# A minibinder against a Smittium cytochrome b5 domain protein

The surface this binder covers is formed by a helix early in the target's chain, the stretch leading into it, and a segment near the C terminus. The target is a cytochrome b5 heme-binding domain-containing protein from Smittium, and the binder is a helical miniprotein of 70 residues.

Target sequence: MPVASNKESGNRRLPRFARLKPGHSHLDWIKLTTSNVDLRGVDSIRPYSLEEVSKHNKRSDCWMIINNRIYNVTPYLPFHPGGKGELMRAAGKDGTQLFMEYHSWVNPHSMLKACLVGFLS

Starting binder: QITDEEFAAFMKDPEAQEKYVYELLKEIKNAGGDEEVRDEAIEQLRILKTAMEIYGIDSPLYYFLIKLLQ

Predicted structure:
């Protein structure tokens, strides 16, 4: 992955990915989800009712339904390009339309697969 | 530090992606038993593969990465 400022000597200078300062860029999210960290917060993938999902509606415990899959988006909130407040509008609810407004060119499941807690029953 | 715009431009540039992979493979080949150099280059390939999945890229390079990293 390219890095903006770290250049090698030699005939060609190629960008490199860096981990110098963790931030909240899209690349930082990709690095996090590529690691072996557990972002789900649940023991197993299972079906949930709308009522159960609705209980997870706080910034410290935020679930969201996207295309009938349920994600624990709590760790994603700092990385959302529209800011935490905008994504919280769909906390504990179906946020498919809201999420796709910011990510129309991205596969949502691929972006959030490390956060999958279940599916809507 | 790469900006989101620079990253998005890289993800739209198949030639840049191919060069990047080629250079990482050279680093792995030339690591000479240095596991830290090899493992970091492999990690960068895994990050690129994840990025391609998120961006919906199904190029021959993506399928090469799937096979390489399995």
């Amino acid at each position: 992955m390219p890095v903006a400022s770290n250049k090698e000597s030699g005939n060609r200078r190629l960008p490199r990915f860096a981990r110098l300062k963790p931030g909240h860029s899209h690349l930082d999210w990709i690095k996090l989800t590529t690691s072996n960290v557990d972002l789900r917060g649940v023991d197993s993938i299972r079906p949930y009712s709308l009522e159960e999902v609705s209980k997870h509606n706080k910034r410290s415990d935020c679930w969201m339904i996207i295309n009938n899959r349920i994600y624990n988006v709590t760790p994603y909130l700092p990385f959302h390009p529209g800011g935490k407040g905008e994504l919280m509008r769909a906390a504990g609810k179906d946020g498919t339309q809201l999420f796709m407004e910011y990510h129309s060119w991205v596969n949502p499941h691929s972006m959030l697969k490390a956060c999958l807690v279940g599916f809507l029953s | 530090q790469i900006t989101d715009e620079e990253f998005a431009a890289f993800m739209k540039d198949p030639e840049a992606q191919e060069k990047y992979v080629y250079e990482l493979l050279k680093e792995i080949k030339n690591a000479g038993g240095d596991e830290e150099v090899r493992d970091e280059a492999i990690e960068q390939l895994r990050i690129l593969k994840t990025a391609m999945e998120i961006y919906g890229i199904d190029s021959p390079l993506y399928y090469f990465l799937i096979k390489l990293l399995q």

Every verdict on binding here is computed from a structure that is itself predicted, so nothing is measured. Each variant is built on the best design so far, the incumbent, and compared with it.

## Around the target's Ile30 and Thr34

I54K changes an isoleucine on binder helix 3 that nestles among target Ile30, Val106, Ser110 and Met111, while its backbone hydrogen-bonds to that of Asn107. The substitution is expected to hurt badly and is dropped. The binder can no longer be placed reliably, probably because a charged amine is costly to bury in this mostly nonpolar pocket.

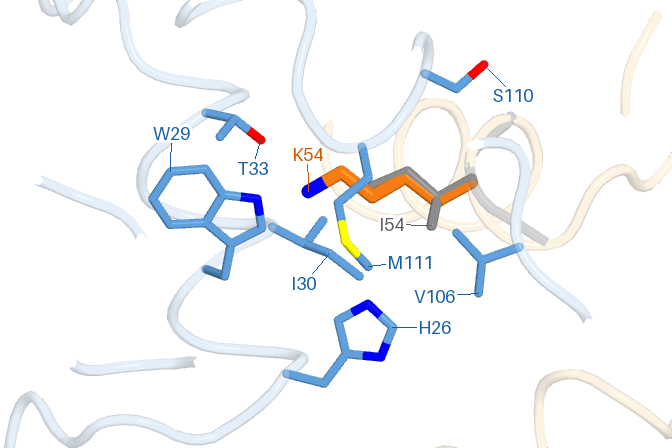
I54K laid onto the earlier pose, with the old side chain gray, the new one orange, and target residues including Ile30, Val106 and Met111 blue. Here and below, any dashes link polar atoms that lie close in one sampled model; the description keeps to bonds found in a majority of the models.

A8H and R46K come together. Binder Ala8, on helix 1, has no steady partner, and Arg46, on helix 3, only grazes target Thr34. The pair is expected to help and becomes the incumbent. In a shifted pose, His8 rests on target Trp105 and binder Phe7 gains target His26, while contacts with target Met1 are lost. Lys46 still just grazes Thr34, so the new ring contact is a plausible explanation, though neither substitution is tested alone.

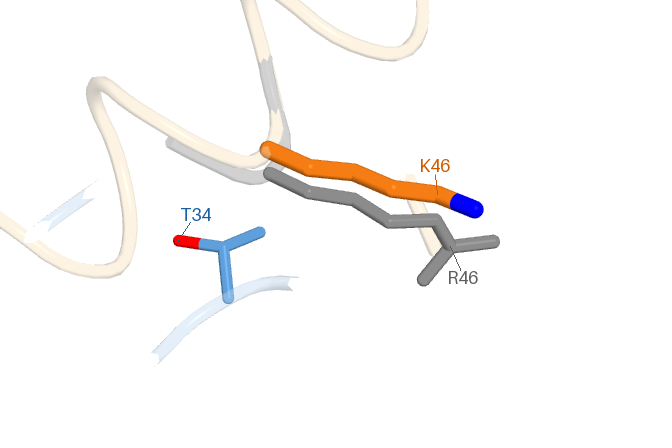
R46K beside target Thr34.

E27F replaces a helix 2 glutamate that forms a salt bridge with target Arg16, and A51K replaces a helix 3 alanine lying against target Ile30. Together they are expected to hurt severely. No dependable pose emerges, which could reflect the lost charge pair, a long lysine crowding Ile30, or both.

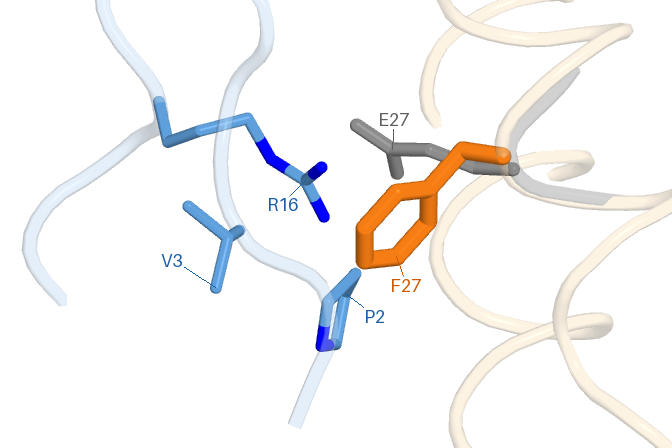
E27F laid onto the earlier pose, with target Pro2, Val3 and Arg16.

## The faces near target His26 and Phe17

The next variant combines D4W and Q44E. On binder helix 1, Asp4 touches target Ser25 and His26 and hydrogen-bonds to the His26 backbone; on helix 3, Gln44 leans on target Phe17. This combination is expected to hurt a great deal. The binder's placement becomes uncertain, and the damage cannot be assigned to either substitution.

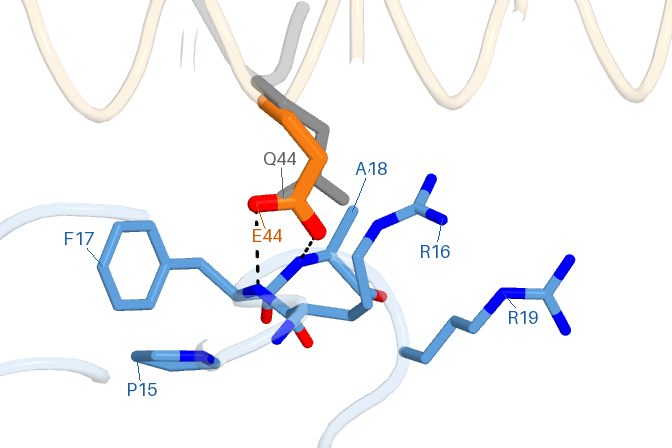
Q44E beside the target stretch from Pro15 to Arg19.

D4S changes only that aspartate, the partner of target Ser25 and His26. It is expected to hurt heavily, with no trustworthy pose remaining. A carboxylate suits the exposed backbone amides at the start of a helix, where His26 sits, and presumably neither serine nor tryptophan fills that role as well here.

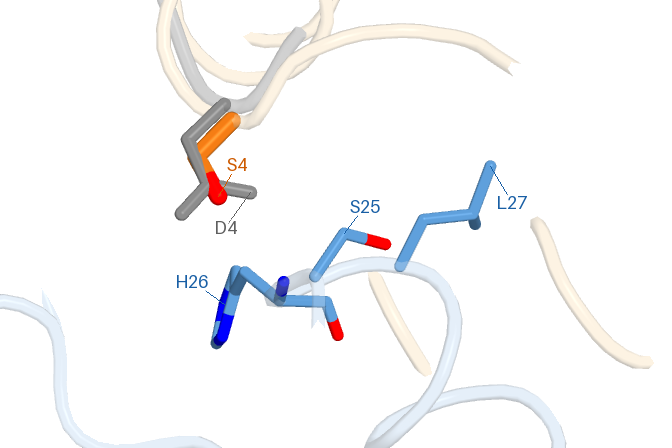
D4S laid onto the earlier pose, with target Ser25, His26 and Leu27.

F10M swaps a helix 1 phenylalanine that has no steady target contact in the incumbent. Methionine is expected to hurt sharply, and the binder finds no settled position. The contacts do not explain this, though the ring may support the binder's own fold.

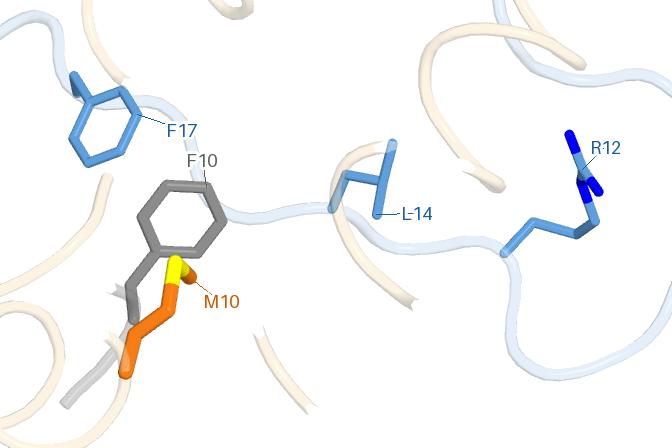
F10M near target Arg12, Leu14 and Phe17.

Y55V removes a helix 3 ring that lies against target His26 and Trp105. The change is expected to hurt greatly and leaves no credible pose. Valine is probably too short to reach those aromatic side chains, and its branching is less suited to a helix.

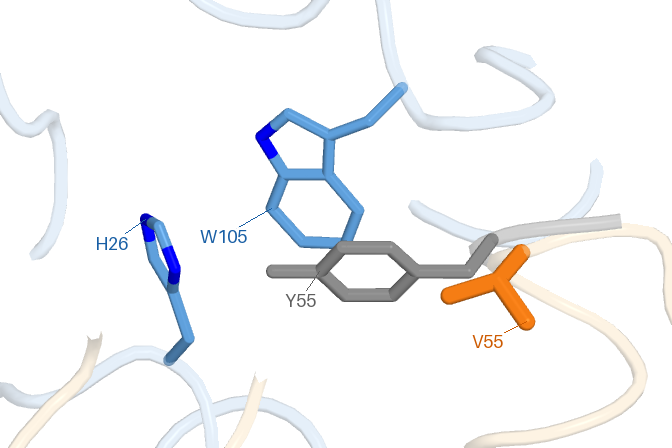
Y55V with target His26 and Trp105.

Q44D puts a shorter, charged side chain where binder Gln44 touches target Phe17. This is expected to help a great deal, and it joins A8H and R46K in the incumbent. Asp44 sits against target Arg16, Phe17 and Ala18, forming a salt bridge with Arg16 and hydrogen bonds to the backbone of Phe17 and Ala18. The pose shifts too: binder His8 reaches target His26, binder Tyr20 bonds to the target's Phe17 backbone, and binder Leu24 meets target Arg16. Aspartate seems to have the length and charge to cap the short target helix beginning at Phe17. The earlier glutamate came with D4W, so it is no clean comparison.

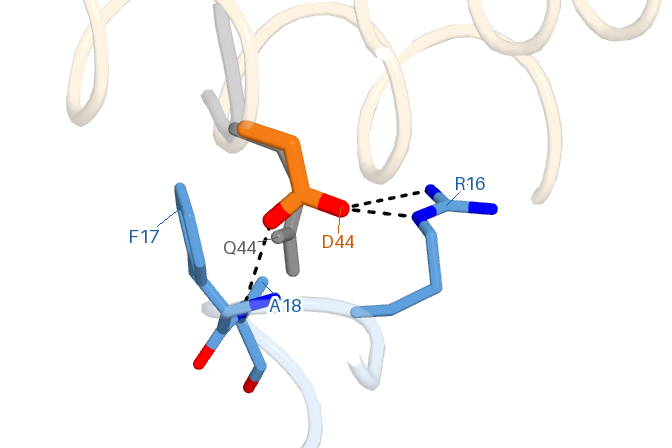
Q44D with target Arg16, Phe17 and Ala18.

## The binder's ends and helix 2

Q1I and L24Q alter the binder's first residue, which brushes target Pro15, Leu20 and Lys21, and the helix 2 leucine resting on target Arg16. The pair is expected to hurt. Ile1 only skims Pro15 and Leu20, and Gln24 hardly reaches Arg16. Looser packing along the arginine is a reasonable guess, although position 1 may contribute.

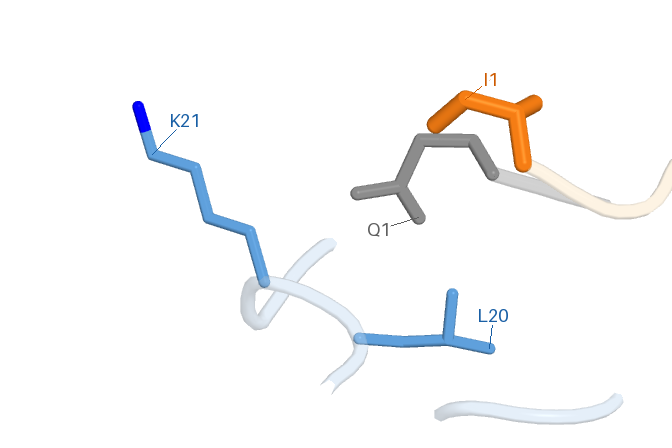
Q1I near target Leu20 and Lys21.

L68Y sits on binder helix 4, where the leucine has no lasting contact with the target. It is expected to make little difference and is not kept. Tyrosine finds no partner either, as befits a position away from the interface.

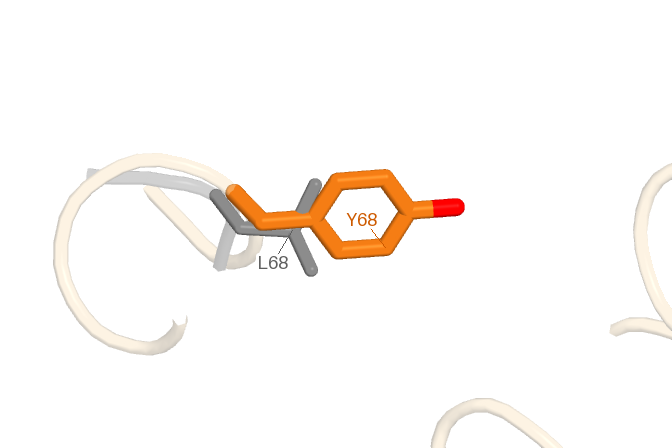
L68Y, with no target residue close enough to draw.

K26E reverses the charge of a helix 2 lysine that does not engage the target. Predicted binding is essentially unchanged, so the incumbent stays. The glutamate also makes no steady contact and is probably too distant to benefit from the target's arginines.

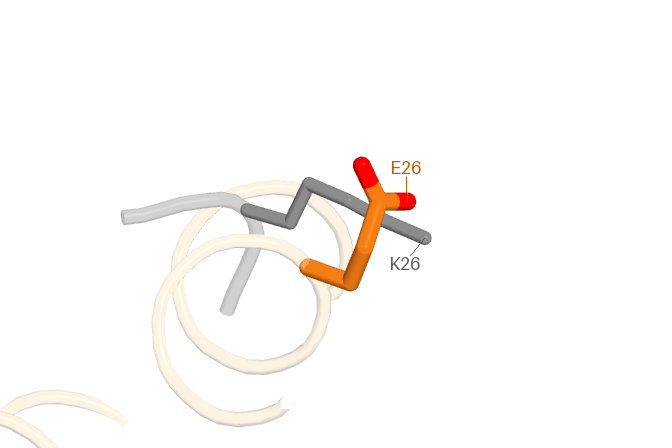
K26E, with no target residue within drawing range.

## Along the target from Leu14 to Thr34

F10V is paired with E53H. Binder Phe10 now lies on target Leu14 and Phe17, while Glu53, on helix 3, lightly touches target Asn107, Ser110 and Lys113. This variant is expected to hurt. Val10 keeps Leu14 but loses Phe17, His53 only brushes Ser110, and binder Thr50 slips off target Thr33. Losing the aromatic contact may matter, but so may removing an acid near Lys113.

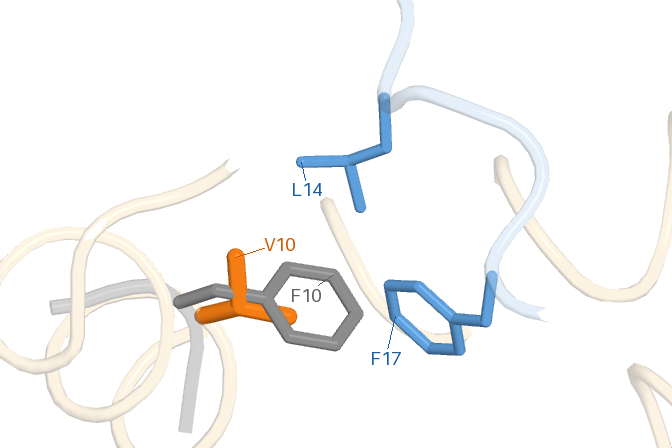
F10V with target Leu14 and Phe17.

E43L replaces a helix 3 glutamate that rests against target Ala18. Leucine is expected to help and is carried forward. It touches the same alanine, so the likely gain is chemical: a hydrocarbon covers a methyl group without the cost of stripping water from a carboxylate.

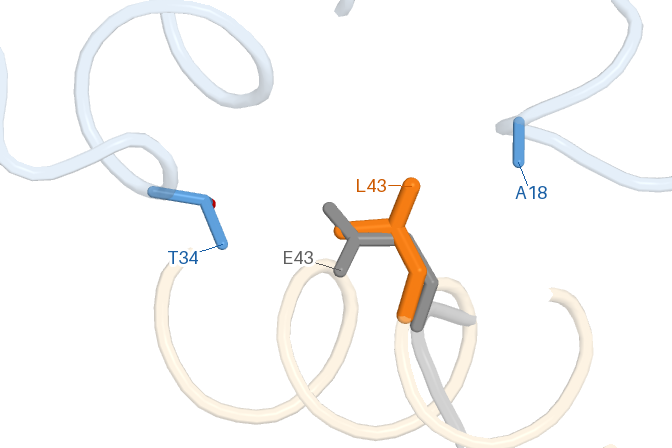
E43L with target Ala18 and Thr34.

A41W and I47F both enlarge helix 3 residues. Binder Ala41 scarcely reaches target Arg16, whereas Ile47 fits among target Phe17, Ala18, Lys31 and Thr34. The two together are expected to hurt badly. Trp41 contacts target Leu14 and Arg16, and Phe47 trades Ala18 and Thr34 for target Leu27 and Ile30. As the pose moves, binder helix 2 gains contacts with target Leu14 and Pro15, but binder Asp4 and Phe7 let go of target His26. The added bulk appears to lever helix 1 out of position.

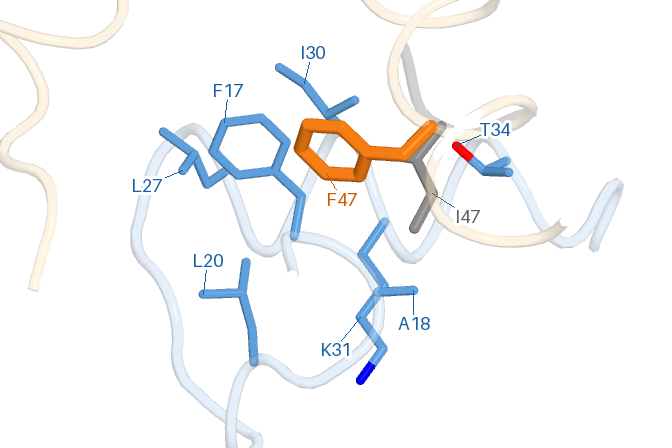
I47F among target residues including Phe17, Leu27, Ile30 and Lys31.

L24Y puts a ring where binder Leu24 lies along target Arg16. The tyrosine is expected to hurt. It still touches Arg16, which binder Glu40 now contacts too, but binder Glu27 loses its salt bridge to target Arg19. Binder Tyr20 and Asp44 also lose packing against target Leu14 and Phe17, respectively, suggesting that the larger side chain unsettles its neighbours.

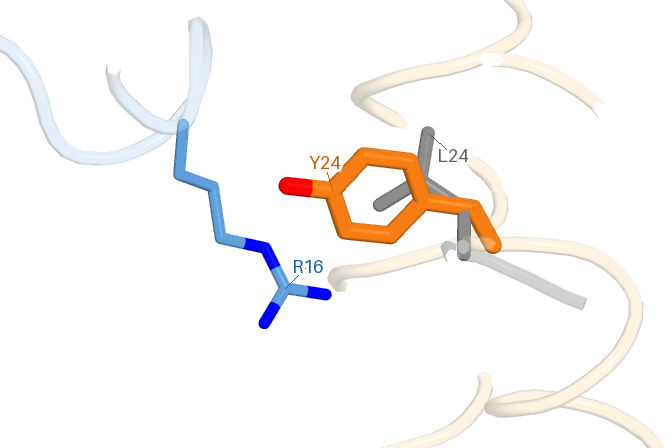
L24Y against target Arg16.

E23R and T50R add arginines to helices 2 and 3. Binder Glu23 has no steady partner, while Thr50 touches target Ile30 and Thr33 and hydrogen-bonds to Thr34. The pair is expected to help, and both enter the incumbent. Arg23 lies against target Arg13 and Arg16 and bonds to the Leu14 backbone. Arg50 stretches across target Ile30, Thr33 and Thr34, bonding to the Thr33 side chain and the backbone of Thr33, Ser110 and Met111. These contacts apparently outweigh repulsion from target Arg13 and Lys113 nearby, though the share of each substitution is unknown.

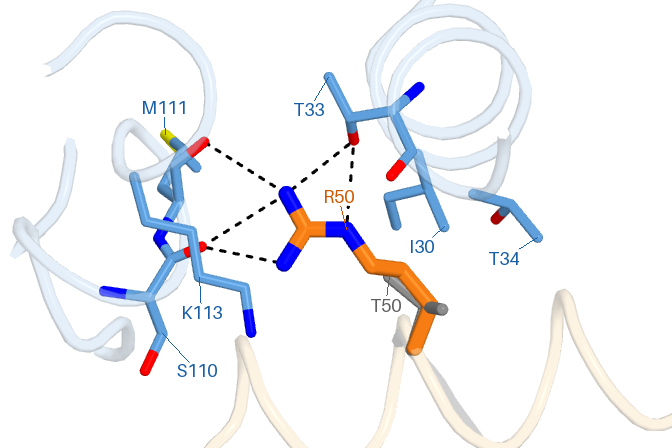
T50R with target Ile30, Thr33, Thr34, Ser110, Met111 and Lys113.

D44I places a hydrocarbon where binder Asp44 pairs with target Arg16 and bonds to the backbone of Phe17 and Ala18. It is expected to hurt severely. Ile44 makes no steady contact, the pose shifts, and binder Phe7 and Phe10 both leave target Phe17. This supports the idea that the aspartate's polar bonds hold that target segment in place.

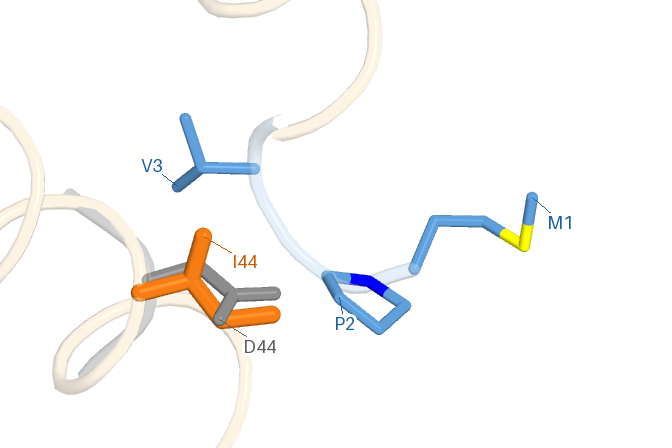
D44I, with the old binder laid onto the new pose near target Met1, Pro2 and Val3.

F10Q exchanges the binder ring covering target Leu14 and Phe17 for a polar amide. Glutamine is expected to hurt greatly. It holds neither partner, and in the altered pose binder Phe7 and Tyr20 also lose target Phe17. Taken with the methionine and valine variants, this suggests that the ring helps organize a hydrophobic cluster.

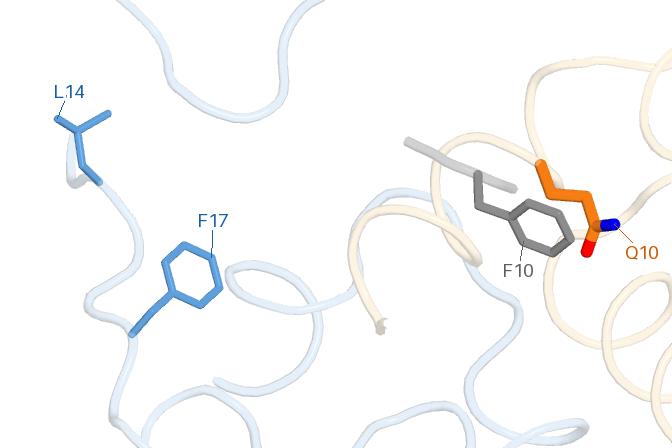
F10Q with target Leu14 and Phe17.

## The whole interface

The best design carries A8H, E23R, E43L, Q44D, R46K and T50R. Together they are expected to help greatly relative to the start, and the interface is predicted with confidence.

Final binder: QITDEEFHAFMKDPEAQEKYVYRLLKEIKNAGGDEEVRDEAILDLKILKRAMEIYGIDSPLYYFLIKLLQ

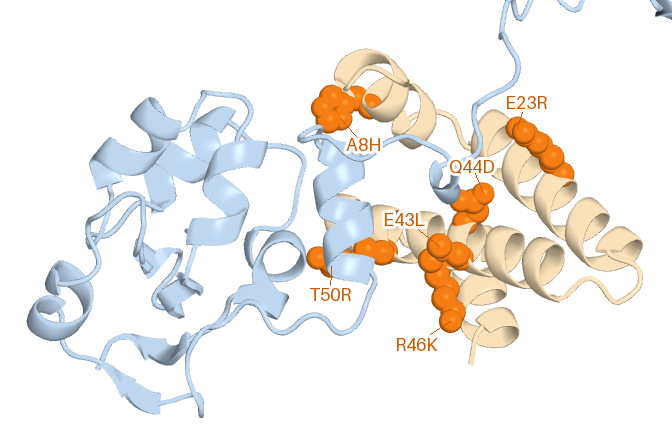
The final complex, with the target pale blue, the binder pale orange, and side chains that differ from the start as orange spheres.

The predictions favor aspartates at binder positions 4 and 44, each meeting backbone at the start of a target helix, with Asp44 also pairing with target Arg16. They favor aromatic rings as well: binder Phe10 on target Leu14 and Phe17, and binder Tyr55 on target His26 and Trp105. Binder Phe7 and Tyr20 share these surfaces but are never varied.

Aliphatic side chains suit binder positions 24, 43 and 54. On the weaker evidence of paired substitutions, the predictions also favor the binder's His8, acidic Glu27, compact Ile47 and Ala51, and arginines at 23 and 50 that reach target backbone.

What the predictions disfavor is a lysine in the pocket around target Ile30, the loss of either aspartate or of the rings at binder positions 10 and 55, and extra bulk at 24 or at 41 and 47 together. Changes away from the interface, at binder positions 26 and 68, are expected to do little either way.